Varying a Minibinder Against a Nocardia DUF2277 Protein

The surface that this binder covered had two main parts: a helical face, where small nonpolar side chains lay among charged ones, and a stretch near the end of the chain that mixed proline, leucine and valine with arginine. Both belonged to our target, a DUF2277 domain-containing protein from Nocardia. The structures and effects I describe came from a structural model, so take them as plausible predictions that no experiment has checked.

Here is the target: MCSDITRLRGLEPAATEQEIYAAALQYVRKVGGVSGLSTTTKAAVDKAVATIAAATTTLLAELPDHPAADGVEPPLRRNRVREVVTD

And here is the starting binder, 94 residues in four helices: SKELKKILKIGYKLAKKKTKKFSPDLRDELALIIANAAFNMALYGEDEDDDVGEIVYYLMKKGKLNSDEAIKLAEKVLKEVYKVLKKEVKKLLQ

Predicted structure:
């Protein structure tokens, strides 16, 4: 029920491009109130997501290393489906 | 947790069915991502916005879809799988 953006700093292994993109898109969709793309909003959304993802990548590279707190992981790092299917 | 494993496998199989147009390796990975997201929505009440971005990225990067196509497909398939898993989770919790 909570719609938090997961902390990416200090993840081991480091946050992936996929994880950074997902965070940027989540932010843009929430702030922009966009649930789909129309021809008129597509360019603005794409530009905003790319800009925020690039800024986030730079931020994480420039911040000092800091271990992530236990249990604070992006959703895909805890993929329970993968564990069940590969057993 | 036997019941939980069954629900996860239902989600995986359904997601694979809904992504048949992709190559087998891509389809398998998409199904894992989609089913995991739908399960988190059904069990933990996570918002679609929390989970859709990673599916969209994967569809764009590996599935060669543009952002428009990726968002539409991700939302469609995620909602379809969520509806089924929501019913299964309700049975488990009742």
């Amino acid at each position: 029920m909570c719609s938090d953006i997961t902390r990416l700093r200090g993840l081991e292994p480091a946050a992936t491009e996929q994880e950074i993109y997902a965070a940027a898109l989540q932010y843009v969709r929430k702030v922009g109130g966009v649930s789909g793309l129309s021809t008129t909003t597509k360019a603005a959304v794409d530009k905003a997501v790319a800009t925020i993802a690039a800024a986030t990548t730079t931020l994480l590279a420039e911040l000092p290393d800091h271990p992530a707190a236990d249990g604070v992981e992006p959703p895909l790092r805890r993929n329970r489906v993968r564990e069940v299917v590969t057993d | 947790s036997k019941e939980l494993k069954k629900i996860l496998k239902i989600g995986y199989k359904l997601a694979k069915k809904k992504t048949k147009k992709f190559s087998p390796d891509l389809r398998d990975e998409l199904a894992l991502i989609i089913a995991n997201a739908a399960f988190n929505m059904a069990l933990y009440g996570e918002d679609e916005d929390d989970d859709v971005g990673e599916i969209v990225y994967y569809l764009m990067k590996k599935g060669k879809l543009n952002s428009d196509e990726a968002i539409k497909l991700a939302e469609k398939v995620l909602k379809e799988v969520y509806k089924v898993l929501k019913k299964e989770v309700k049975k488990l919790l009742q």

Each mutant was built on the current lead, meaning the best design up to that point, and compared with it.

Mutant 1. Asp51Tyr, in the binder's third helix, was predicted to be helpful. The aspartate had only grazed the target's Pro75, whereas the tyrosine rested against it. Aromatic rings pair well with proline, which probably explained the gain, even though binder Asn36 lost its hydrogen bonds to the target backbone. This mutant became the current lead.

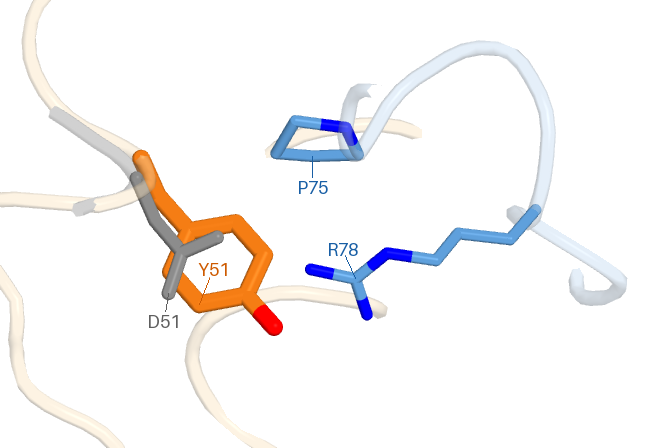
Asp51Tyr beside target Pro75 and Arg78, with the old side chain in gray, the new one in orange and target residues in blue. In every panel, a dashed line is a polar contact in that particular model; a bond that most other predictions lack is treated as absent in the text.

Mutant 2. Next door, Asp50Lys was computed to be favorable. The aspartate had hydrogen-bonded to target Ser3 and Gln26; the lysine instead formed a salt bridge with target Asp4 and lay against Pro75. The benefit may have come from the new charge pair, or simply from removing a negative charge near Asp4. Lys50 joined Tyr51 in the current lead.

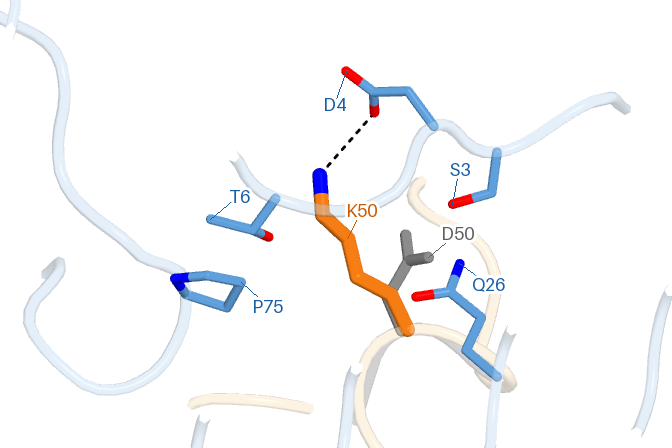
Asp50Lys among target Ser3, Asp4, Thr6, Gln26 and Pro75.

Mutant 3. Ser67Asp, in the fourth helix, was expected to hurt badly. The serine hydroxyl had made a hydrogen bond to target Asp46. Aspartate gained a salt bridge with target Lys42, but it also put a negative charge beside Asp46. Trading a hydrogen bond for repulsion apparently cost more than the bridge returned, and the current lead kept its serine.

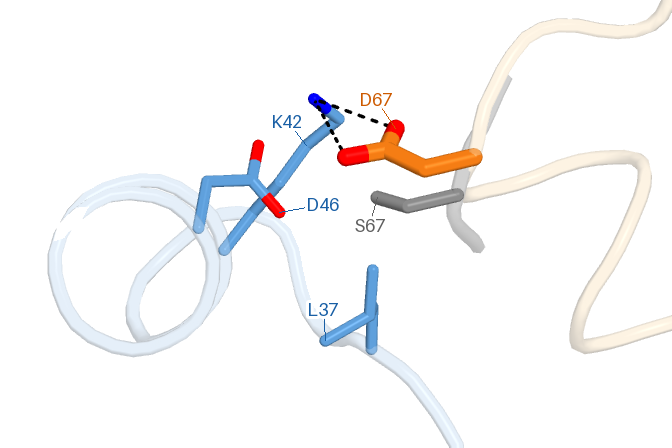
Ser67Asp with target Leu37, Lys42 and Asp46.

Mutant 4. Back in the third helix, Val56Tyr was predicted to be very harmful. Valine had sat against target Tyr21, and with tyrosine the binder could no longer be placed reliably on the target. That left no new contacts to interpret, although a plausible guess is that the ring was too large for the space. Valine stayed.

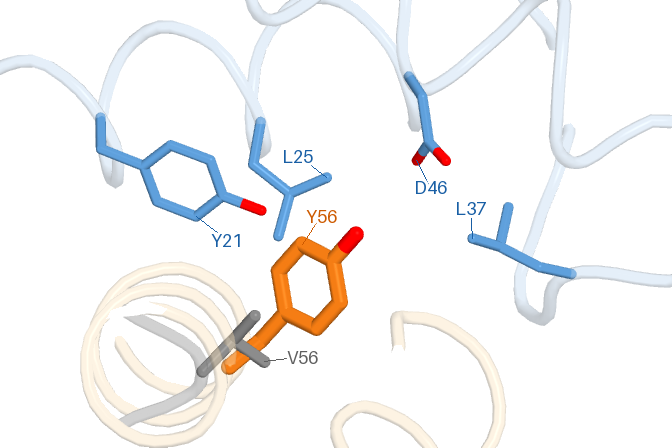
Val56Tyr, overlaid on the earlier design's pose, with target Tyr21, Leu25, Leu37 and Asp46.

Mutant 5. The substitution Ser67Glu was computed to be unfavorable. Glutamate reached target Tyr21 with a hydrogen bond, but it gave up serine's bond to target Asp46 and pressed a like charge against that residue. Both acids had now fared poorly here, which pointed to their shared charge as the likely trouble. The mutant was set aside.

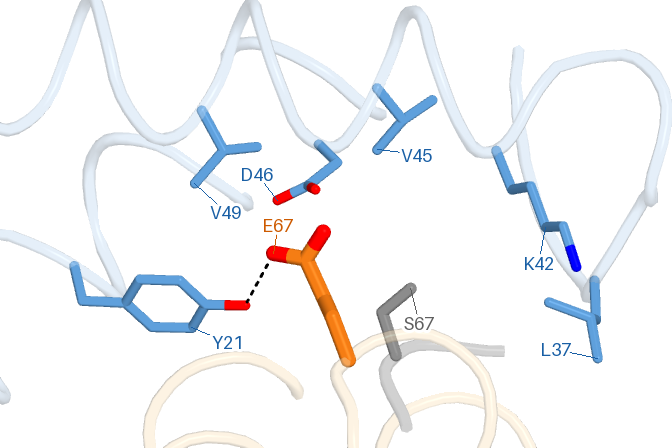
Ser67Glu amid target residues including Tyr21, Lys42 and Asp46.

Mutant 6. Gly53Ile, in the third helix, was expected to hurt a great deal. The glycine had lain just within reach of target Tyr21, Ala22 and Leu25, and the mutant gave no trustworthy arrangement of the complex. Having no side chain, glycine lets helices approach closely, so a branched residue probably wedged them apart. The current lead retained glycine.

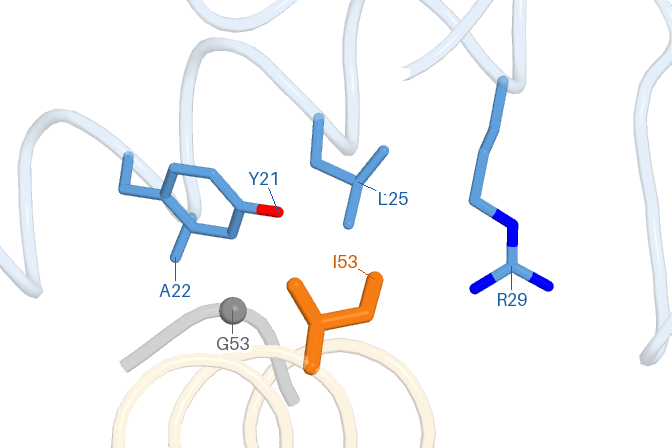
Gly53Ile with target Tyr21, Ala22, Leu25 and Arg29.

Mutant 7. In the second helix, Ile33Val was predicted to be harmless, though no improvement. Isoleucine had only brushed target Gln18 and Leu76, and valine made similarly faint contact with Arg78. With so little packing at stake, a slightly shorter side chain seemed to matter little. It was not carried forward.

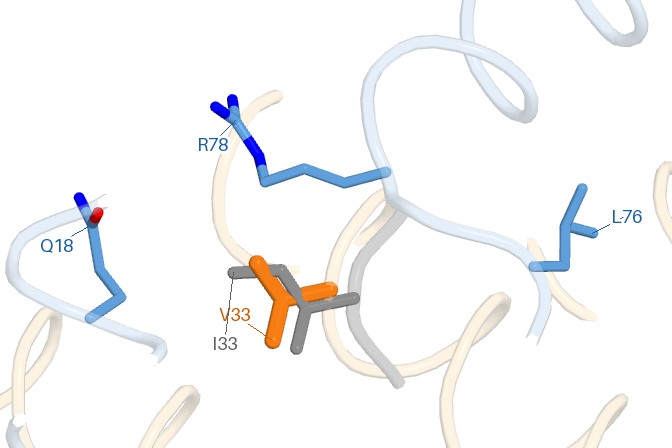
Ile33Val near target Gln18, Leu76 and Arg78.

Mutant 8. Leu32Met, one position earlier, was computed to be unfavorable. Both side chains leaned on target Val81 and Arg82, and the methionine added a backbone hydrogen bond to Asn79. Elsewhere the changes were mixed: binder Tyr12 and Ala35 gained contact with target Val81, while binder Asn36 lost its hold on Asn79 and Val81. These exchanges offered no clear explanation, and leucine remained.

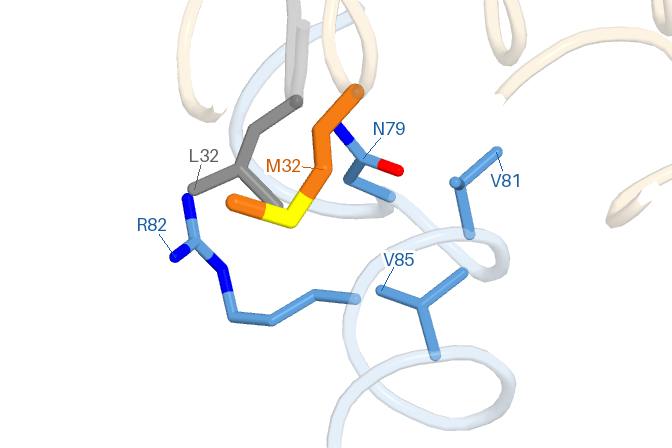
Leu32Met alongside target Asn79, Val81, Arg82 and Val85.

Mutant 9. A charge reversal in the third helix, Lys61Glu, was expected to hurt. Lysine had been in marginal contact with target Glu17, and glutamate found no lasting partner. Charges act over a distance, so a positive residue probably suited this acidic neighborhood better even without close packing. The second helix also lost contacts with target Asn79. The substitution was dropped.

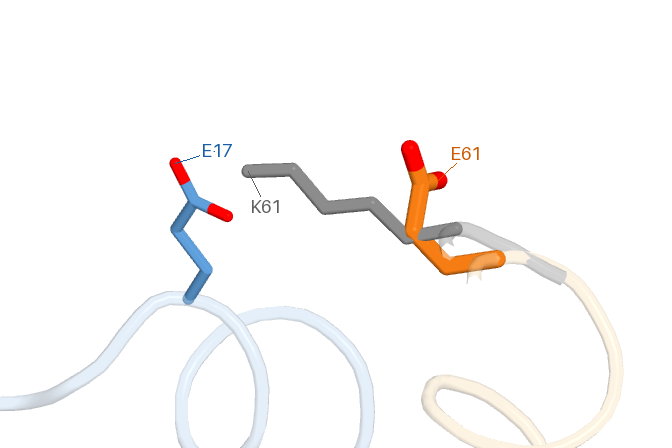
Lys61Glu and target Glu17.

Mutant 10. Val77Ala, in the fourth helix, was computed to be neutral. Neither residue kept any contact with the target, and the current lead stood. Notice that binder Asn36 lost the same contacts as in the Leu32Met mutant, this time at no cost. Such distant shifts were therefore weak evidence for why a mutant rose or fell.

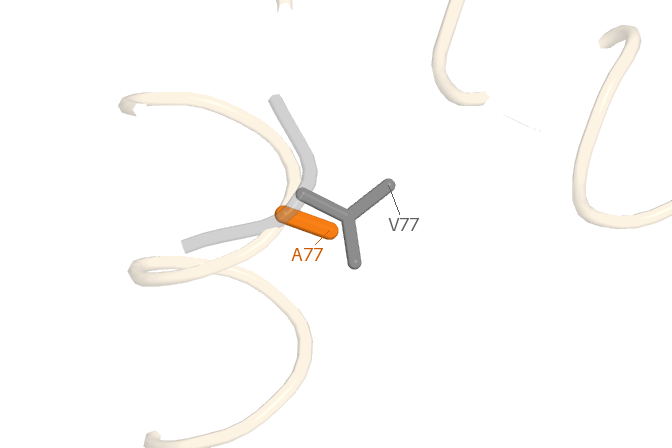
Val77Ala, with no target residue near enough to be drawn.

Mutant 11. Glu54Tyr, in the third helix, was expected to help. Tyrosine preserved the backbone hydrogen bond to target Gln18 and the packing against Gln18, Ala22 and Leu76, and extended that packing to Glu19. Its broad ring probably filled the junction between the two parts of the target surface better. Elsewhere, binder Asn40 and Asp47 gained hydrogen bonds to the backbone of target Pro75 and Cys2, respectively. Tyr54 entered the current lead alongside Lys50 and Tyr51.

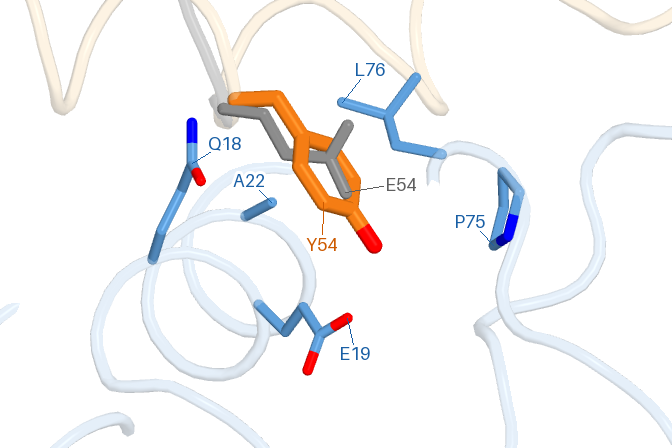
Glu54Tyr with target Gln18, Glu19, Ala22, Pro75 and Leu76.

Mutant 12. Asp28Asn, in the second helix, was predicted to be harmless but brought no gain. The aspartate's salt bridge with target Arg82 disappeared, and asparagine made no steady contact in its place. Binder Glu29 also paired with that arginine, which may have made the bridge dispensable. The current lead was unchanged.

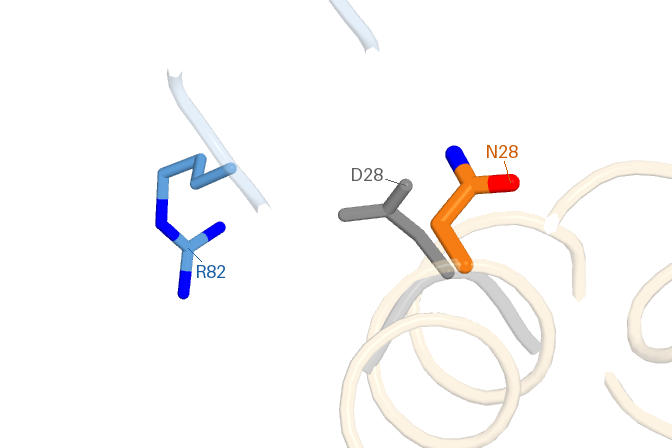
Asp28Asn and target Arg82.

Mutant 13. Ser67Asp, now on the design carrying Tyr54, was predicted to be harmful, though less severely than before. Once again the hydrogen bond to target Asp46 gave way to a close pair of negative charges, and the salt bridge with target Lys42 apparently could not compensate. Serine was kept.

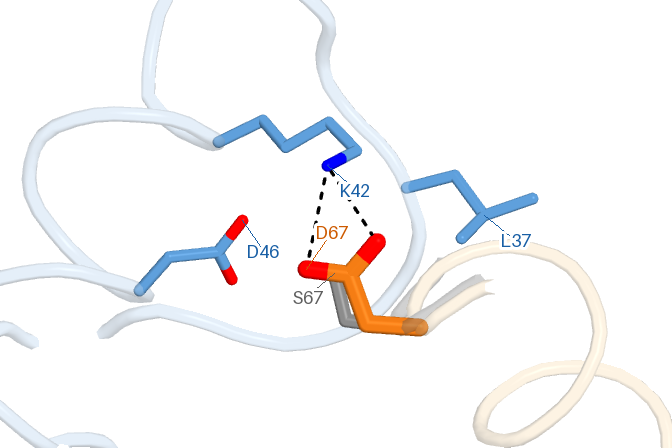
Ser67Asp next to target Leu37, Lys42 and Asp46.

Mutant 14. Lys50Ile was computed to make little difference. In the current lead, the lysine touched target Pro75 but no longer bridged to Asp4. Isoleucine instead nestled against target Thr6, Ala22, Ala23, Gln26 and Leu76. Since an uncharged residue did about as well, the earlier gain here probably owed more to removing aspartate than to adding a positive charge. Lysine stayed in place.

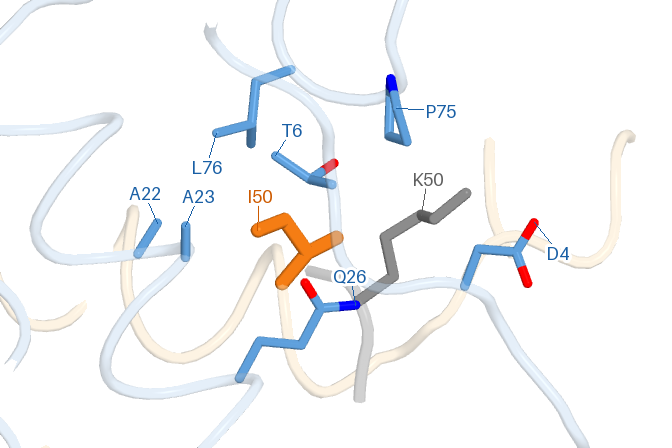
Lys50Ile among target Asp4, Thr6, Ala22, Ala23, Gln26, Pro75 and Leu76.

Mutant 15. Tyr54Gln was computed to be strongly unfavorable. Glutamine still met target Gln18 and Ala22, but it lost Glu19, Leu76 and the backbone hydrogen bond to Gln18. Binder Tyr51 also came away from target Leu76. This suggested that tyrosine's advantage over the original glutamate lay in its ring, beyond merely being uncharged, and the tyrosine was retained.

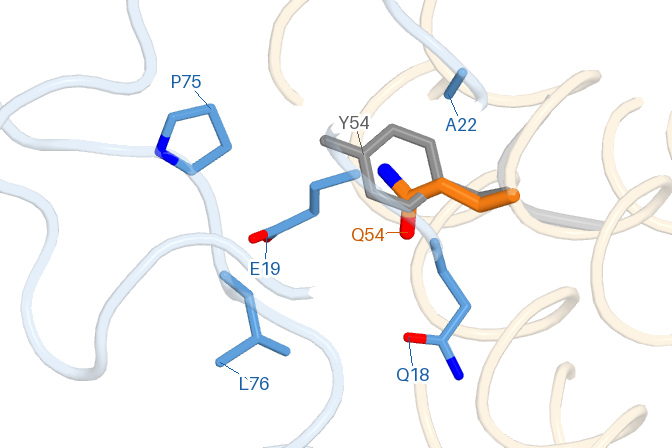
Tyr54Gln with target Gln18, Glu19, Ala22, Pro75 and Leu76.

Mutant 16. In the first helix, Leu8Ile was expected neither to help nor to hurt. Both isomers lay against target Val81 and Val84, so this nonpolar patch seemed to accept either shape. The substitution was not adopted.

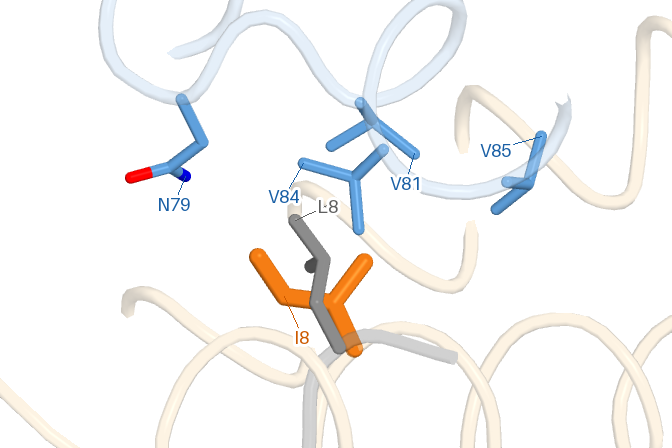
Leu8Ile near target Asn79, Val81, Val84 and Val85.

The best design overall was therefore mutant 11, which carried Asp50Lys, Asp51Tyr and Glu54Tyr. It was predicted to be far better than the start, and its interface was modelled with confidence.

Its sequence was: SKELKKILKIGYKLAKKKTKKFSPDLRDELALIIANAAFNMALYGEDEDKYVGYIVYYLMKKGKLNSDEAIKLAEKVLKEVYKVLKKEVKKLLQ

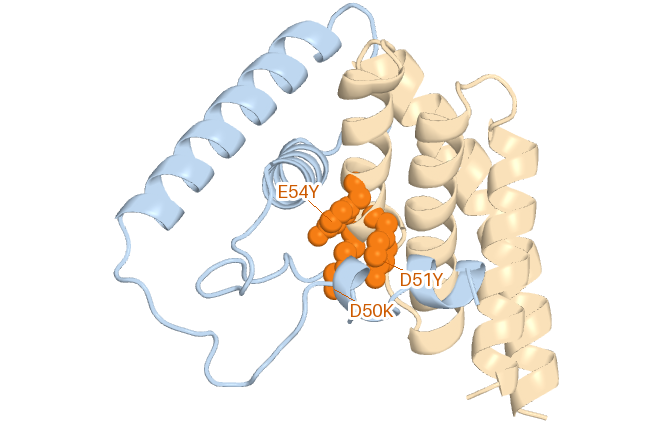
The whole final complex, with the target in pale blue, the binder in pale orange and the side chains that differ from the start as orange spheres.

So what did this target want from a binder? Above all, the predictions favored a well-fitted third helix, with Tyr51 against target Pro75 and Leu76, and Tyr54 reaching from the target's helical face across to Leu76. They preferred lysine or isoleucine to aspartate at binder position 50, and small residues at Gly53 and Val56, opposite target Tyr21 and Leu25. Near the target's acids they favored hydrogen-bond donors or positive charge, with binder Ser67 beside Asp46 and binder Lys61 beside Glu17.

The rest of the modelled interface included binder Leu8 and Leu32 on the valines near the target's end, where position 8 tolerated isoleucine but position 32 preferred leucine to methionine. Binder Asn36 and Asn40 supplied hydrogen bonds, and binder Glu29, Asp49 and Glu75 paired with target arginines, although none of these was varied. What the predictions argued against was bulk at binder positions 53 and 56, an acid at 61 or 67, and giving up the aromatic ring at 54.